# Tuning a minibinder against shikimate kinase

The target is shikimate kinase from a Lentisphaerota bacterium.

Target sequence: MAKNIVFLGIKHCGKSTQAKLLAQRLQREFLDSDELLVEAYRRQYPEAGSEVSPRLIMQKHGGEFFRQFEAQVIRNFLQDDSGGKVLALGGGVPVNSFLSFEELKQLGVLVYLDVDMETAYRRIAAGGIPPFLAGDDPHGKFQTLFAERTPCYRKLADLHIAVEQEGPAEVLNDLIFDKLRENKLLDI

Starting minibinder: SKSAYEILFEAFRDYVEAGGVSTPEEAEELLEQLENVKFDFFFDLGFDVDDFDDVLERARELLEELQ

This is the structural model for those sequences.
């Protein structure tokens, strides 16, 4: 069975959209790590009901519990996994201190979708920016706030895709597929 | 260089000291917006919640001193 293909990046980078499209193209199963987390939580805490989300889990149990639980979900996935899936990772998984570099590399072929800060800013700004982050240099503030975490994504990635402008999701998916094929990462 | 949390607090402080908050209601709304950034940082970027809670405490203290 081929290795999983695993998408990293910030929330607005399009990793779930790209993972779904690639999974359809390759006729493989799509998974989302946040959905795995919620499903595992419901199994372990059946009294929680149907309205479970990562935010509600973190609010109820705190951040340390969330990271420990998230790490355990990833480990359980690694234990039971047979490969051949396309996975979108929650943005905090690559920097979760309860997971080792080796455990993250075992997930599969890691693809980093690197959205430029101009595009990221426009997507966030469409939803409203807190007034203390607006001002004379909003791009600089965003660039500084996000820059602390991108080195981890770069270090983990087997393939780095620079997403320089907005466009149809299918065009980016073609590029990702071609890059995976060119680098012989598709069926390893 | 400055951490993302220090930059965030400095931006909050600069806004408040420039007169961005006039009423207790506005202060409460601003703190809620800051807390929403906490969730974005935690889920989207994986920042530690404990470090962010220090930023929230400092922000509350600043608002108390200026009102």
């Amino acid at each position: 069975m081929a290795k999983n293909i695993v998408f990293l990046g910030i929330k607005h980078c399009g990793k779930s959209t790209q993972a779904k499209l690639l999974a359809q193209r390759l006729q493989r199963e799509f998974l989302d790590s946040d959905e795995l987390l919620v499903e595992a939580y419901r199994r372990q805490y059946p009294e929680a009901g149907s309205e479970v989300s990562p935010r509600l889990i973190m609010q109820k149990h705190g951040g340390e519990f969330f990271r420990q639980f998230e790490a355990q979900v990833i480990r359980n996935f690694l234990q039971d996994d047979s490969g051949g899936k396309v996975l979108a990772l929650g943005g905090g998984v690559p920097v979760n201190s309860f997971l080792s570099f080796e455990e993250l590399k075992q997930l599969g072929v890691l693809v980093y979708l690197d959205v430029d800060m101009e595009t990221a800013y426009r997507r966030i700004a469409a939803g409203g920016i807190p007034p203390f982050l607006a001002g004379d240099d909003p791009h600089g503030k965003f660039q500084t706030l996000f820059a602390e975490r991108t080195p981890c994504y770069r270090k983990l990635a087997d393939l780095h895709i620079a997403v320089e402008q907005e466009g149809p999701a299918e065009v980016l998916n073609d590029l990702i597929f071609d890059k995976l094929r060119e680098n012989k990462l598709l069926d390893i | 260089s400055k951490s993302a949390y220090e930059i965030l607090f400095e931006a909050f402080r600069d806004y408040v000291e420039a007169g961005g908050v006039s009423t207790p209601e506005e202060a409460e709304e601003l703190l809620e917006q800051l807390e929403n950034v906490k969730f974005d940082f935690f889920f989207d970027l994986g920042f530690d919640v404990d470090d962010f809670d220090d930023v929230l405490e400092r922000a509350r203290e600043l608002l108390e001193e200026l009102q």

All structures and binding effects here come from computation, not experiment.

## 1. D44E + L45F + F47Y

D44E + L45F + F47Y ranks about the same as the start, which remains the current lead. At the end of binder helix 2, E44 still lies against target K11, while F45 keeps the backbone hydrogen bond to target R149 but loses contact with F146. In the following loop, Y47 hydrogen-bonds to target E148. Gains and losses may cancel.

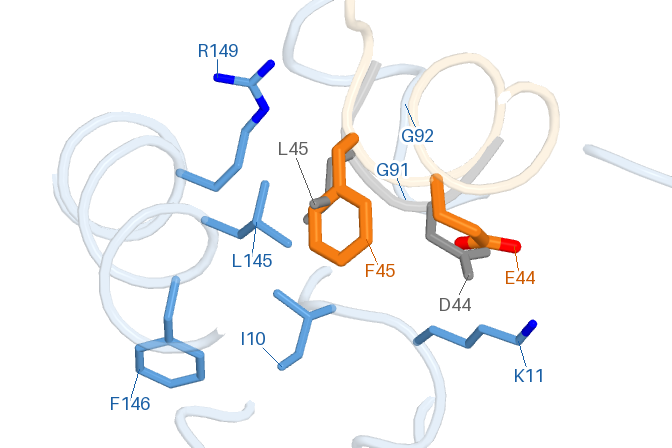
D44E and L45F near target K11, F146 and R149, with old side chains gray, new ones orange and target residues blue. Only one of the repeated predictions is pictured each time, with dashes for its possible hydrogen bonds; some don't hold up in repeat predictions, and the text doesn't count them.

## 2. I7S

I7S leaves predicted binding essentially unchanged and is not kept. I7, in helix 1, rests on target T144, whereas the shorter serine makes no lasting contact. That packing appears dispensable.

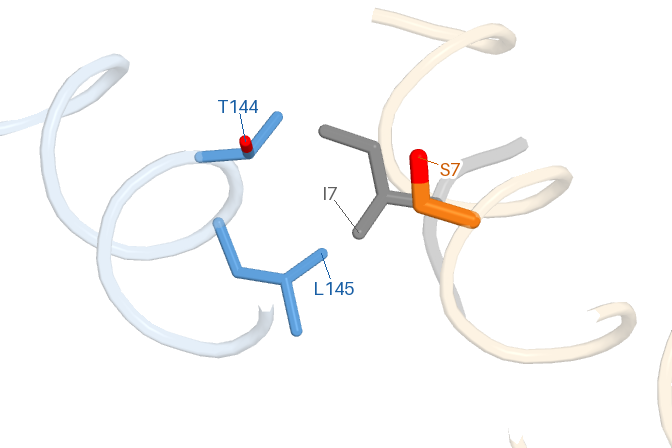
I7S beside target T144 and L145.

## 3. F43I

With F43I, the ranking again holds level, so the start stays. The helix 2 ring covers target P54, R55, M58 and F66; isoleucine only grazes R67 and G92. New salt bridges from binder D40 and D44 to target K11 may offset the lost packing.

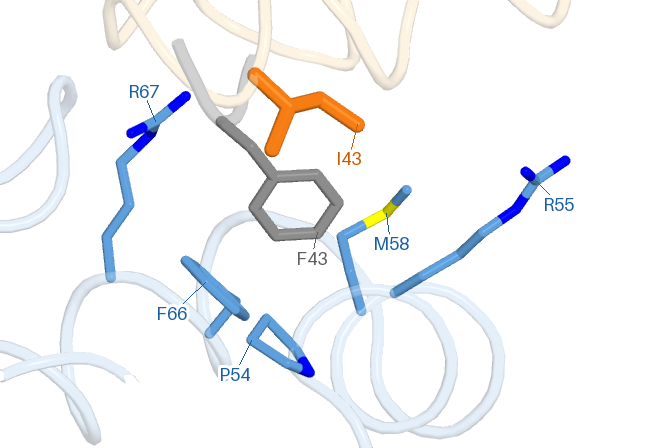
F43I with target P54, R55, M58, F66 and R67.

## 4. F12R + F39Y + F42S

F12R + F39Y + F42S is predicted to bind worse and is dropped. The model cannot place it reliably, so only the old contacts offer clues: F12 sits on target F132, F39 on R55, M58 and Q59, and F42 among M58, G63, F66 and R67. Putting charged or small polar groups on these hydrophobic patches is a plausible cost.

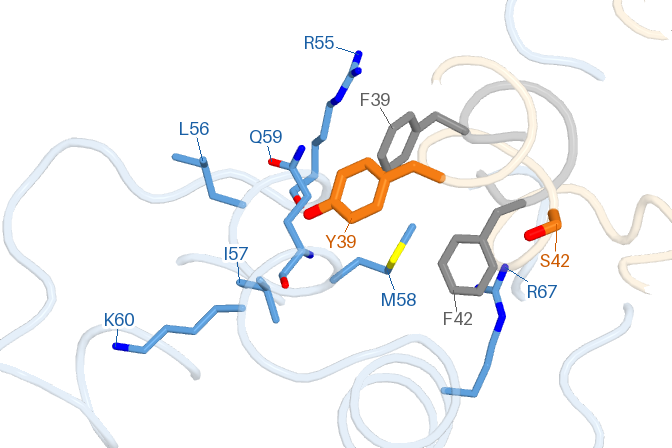
F39Y and F42S, laid onto the earlier pose, near target R55, M58, Q59 and R67.

## 5. A11G + Y15V + D44R

A11G + Y15V + D44R ranks worse, with no dependable binding mode, and is set aside. Glycine may loosen helix 1 where A11 meets target K141, and valine offers less surface than Y15 lays on target P131 and F132. R44 would bring a positive charge toward target K11. Any of these could be responsible.

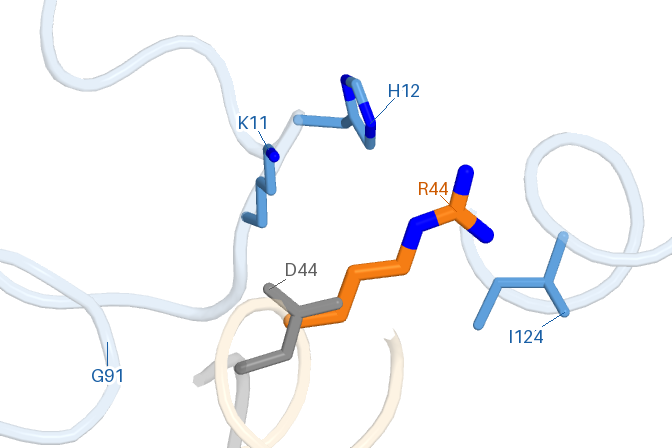
D44R near target K11, H12, G91 and I124.

## 6. I7L + F12I + F42I

Weaker binding is predicted for I7L + F12I + F42I, so the start remains the current lead. The docking is uncertain. All the new side chains are hydrophobic, but branched isoleucines may fit poorly where flat rings met target F132 and the M58/F66 patch.

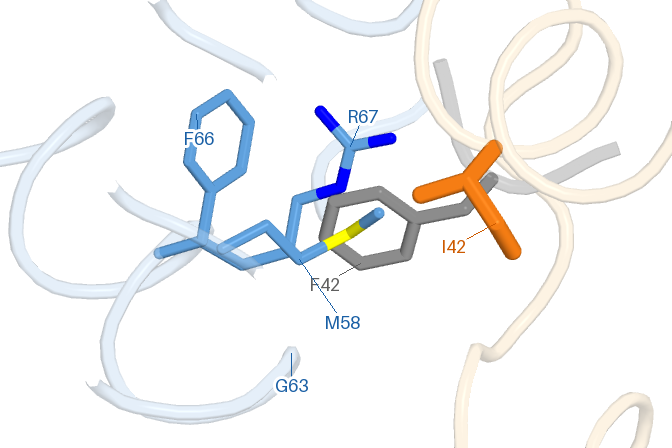
F42I among target M58, G63, F66 and R67.

## 7. I7E

I7E ranks better and becomes the current lead. Glutamate lies against target T144 just as isoleucine did, and binder L8 now reaches target L133. A charged residue may suit this position, where packing seemed dispensable, but the contacts do not clearly explain the gain.

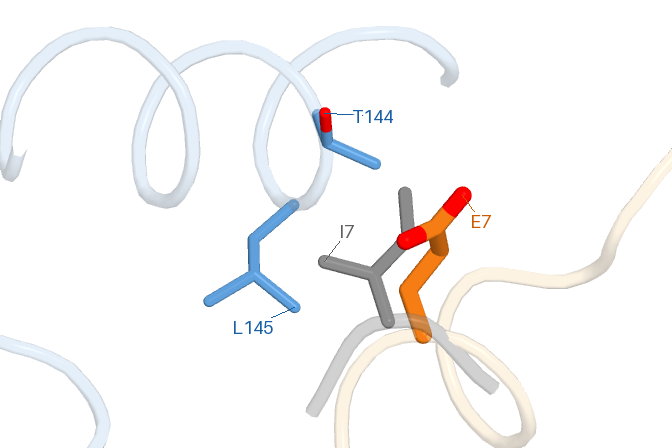
I7E beside target T144 and L145.

## 8. A11I + F12M + Y15H

A11I + F12M + Y15H is predicted to bind more weakly than the current lead and is discarded. Its position on the target is unresolved. The substitutions reshape the helix 1 face that meets target P131 and F132, so crowding at 11 or poorer packing at 12 and 15 might be involved.

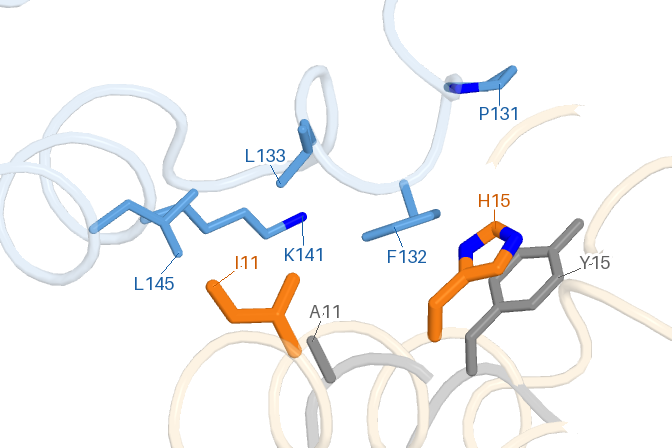
A11I and Y15H near target P131, F132, L133 and K141.

## 9. A11E

A11E makes no real difference to the ranking and is not adopted. Alanine only brushes target F132 and L133, while glutamate forms a salt bridge with target K141. An exposed ion pair often barely repays the water it displaces, which could apply here.

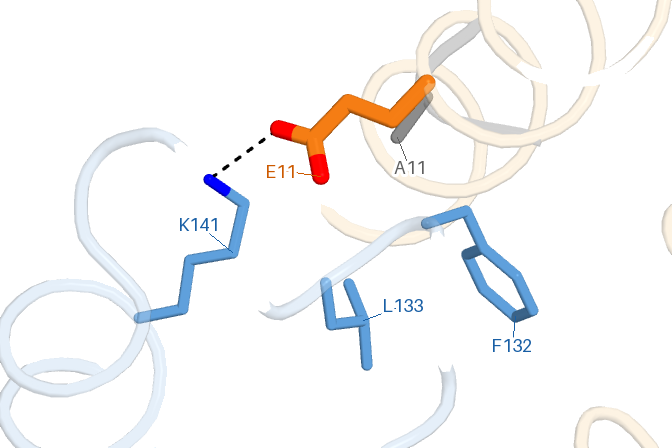
A11E near target F132, L133 and K141, with the old binder laid onto the new pose.

## 10. F39M + F42Y + D50R

F39M + F42Y + D50R is predicted to bind more tightly and takes over as the current lead. The binder shifts on the target. Y42 keeps the ring's packing against target M58, F66 and R67, reaches V95, and hydrogen-bonds to E70, N96 and the G92 backbone. M39 still covers target R55 and M58, and the loop residue R50 touches target S97, where D50 had no stable partner.

Tyrosine's hydroxyl looks well suited to a site that mixes greasy and polar groups, though this design cannot separate the substitutions.

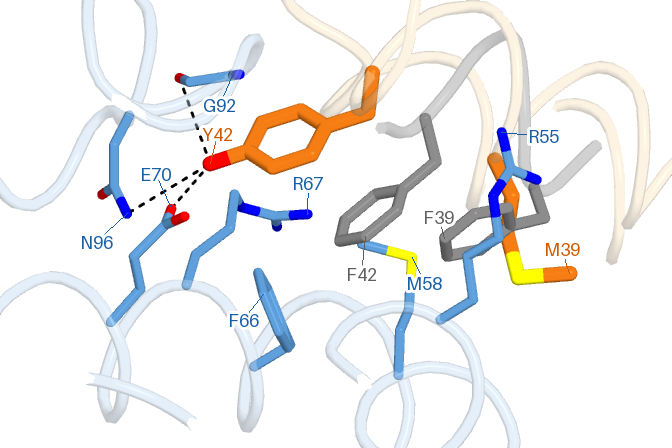
F42Y and F39M with target R55, M58, F66, E70, G92 and N96.

## 11. K38Q + L45D + G46W

K38Q + L45D + G46W ranks far worse, yields no trustworthy complex and is dropped. K38 hardly meets the target, but L45 nestles against target I124 and F142, and the G46 backbone hydrogen-bonds to target Y153. Aspartate would put charge against hydrophobic residues, and tryptophan may not fit where the loop uses glycine.

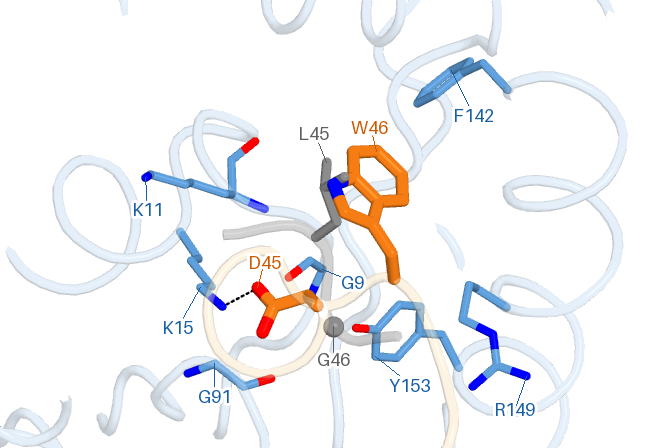
L45D and G46W near target K11, F142, R149 and Y153.

## 12. K38M

Better binding is predicted for K38M, the new current lead. Lysine skims target M58 and G63, and methionine has no persistent contact, so any benefit seems indirect. Methionine favors helices and removes a positive charge near an arginine-rich surface. Elsewhere, binder E7 gains a salt bridge to target R149.

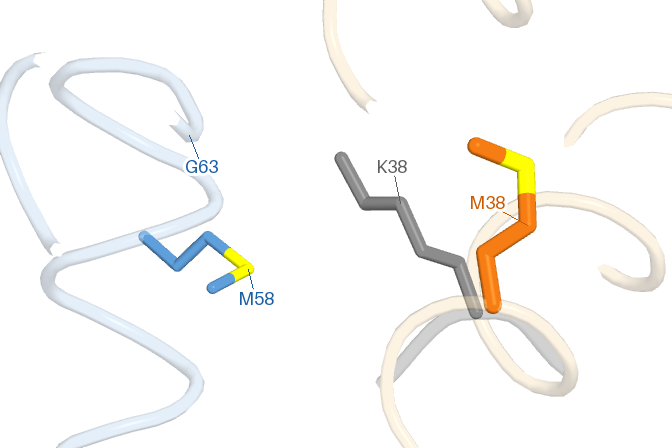
K38M near target M58 and G63.

## 13. Y15V + M39E + D44E

Y15V + M39E + D44E is predicted to bind far worse and is not kept. E39 gains a salt bridge to target R55 and a hydrogen bond to Q59, but loses M58. V15 keeps target F132 but loses P131, and E44 reproduces the contacts of D44. Binder E7 also loses its bridge to target R149. The new polar bonds apparently cannot make up for these losses.

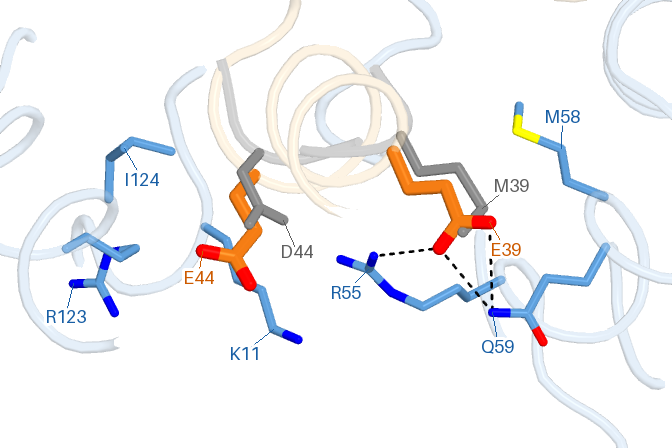
D44E and M39E with target K11, R55, M58 and Q59.

## 14. Y5T + L8F + E35Q

Y5T + L8F + E35Q ranks better and is carried forward. In helix 1, F8 adds target L145 to the L133 contact that leucine made. Position 5 has no regular partner before or after, and position 35 stays at the fringe of target Q59. The larger ring may help, but its share is unknown.

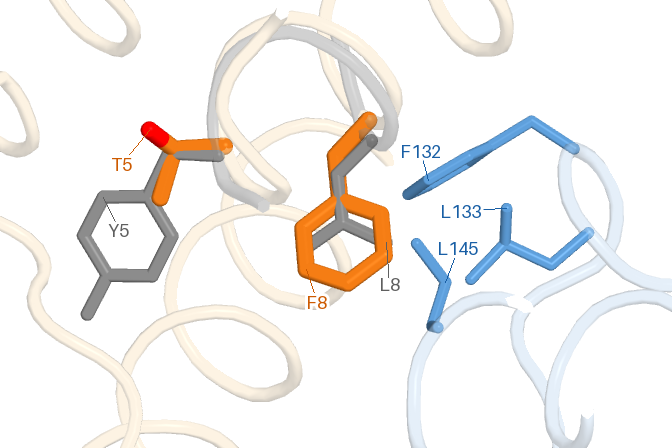
L8F and Y5T near target F132, L133 and L145.

## 15. F8L + A11E

F8L + A11E is predicted to bind more tightly and becomes the current lead. The restored L8 gives up target L145 and touches F132 and L133, so the ring is evidently not essential. E11 trades alanine's contact with target F132 for packing on L133 and K141, plus a salt bridge to K141. A11E was neutral in design 9, so its value may depend on the pose or its neighbors.

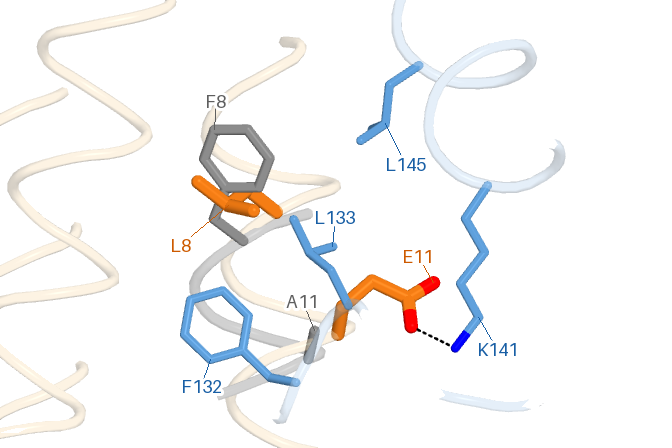
A11E and F8L with target F132, L133, K141 and L145.

## 16. L8E

L8E ranks level with the current lead and is not retained. Glutamate exchanges packing on target F132 and L133 for a salt bridge to K141. Binder F12 and Y15 lose contacts with the target's P131/F132 patch while V37 gains them, perhaps evening things out.

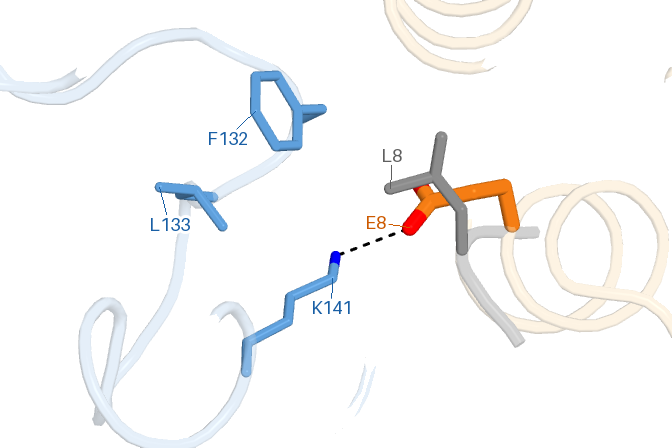
L8E near target F132, L133 and K141.

## The final design and what the target wants

Design 15 is the overall best and ranks far better than the start, with a confidently predicted interface. It carries Y5T + I7E + A11E + E35Q + K38M + F39M + F42Y + D50R.

Final sequence: SKSATEELFEEFRDYVEAGGVSTPEEAEELLEQLQNVMMDFYFDLGFDVRDFDDVLERARELLEELQ

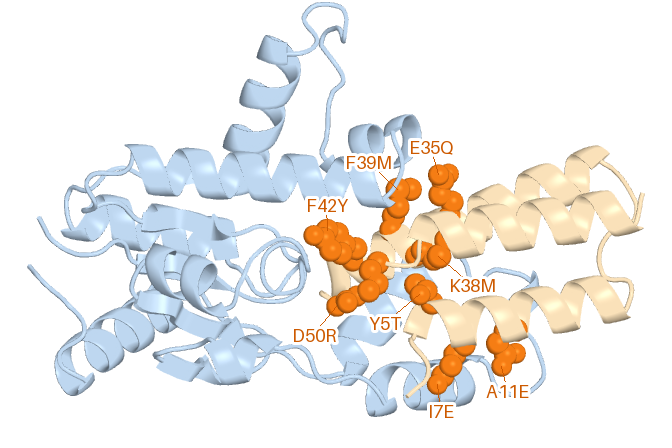
The final complex, with the target pale blue, the binder pale orange and changed side chains as orange spheres.

The predictions favor hydrophobic packing on three target patches. Binder M39, Y42 and F43 cover the region around M58 and F66, with tyrosine at 42 also reaching E70 and N96. Binder L8, F12, Y15, L30 and L34 gather around F132, and binder L45 fits against A120, I124 and F142. Positions 8 and 43 tolerate some change.

Around these patches, the models favor acidic side chains facing the target's basic ones: binder E7 with R149, E11 with K141, D40 with R55, and D44 with R55 and R123. Away from direct contact, they prefer methionine to lysine at binder position 38.

They disfavor designs that remove the rings at binder 12, 15 or 42, put acids at 39 or 45, arginine at 44, or bulk at 46. Those warnings come from combined substitutions, so individual blame is uncertain. An added salt bridge does not by itself ensure tighter predicted binding, especially when it replaces hydrophobic packing.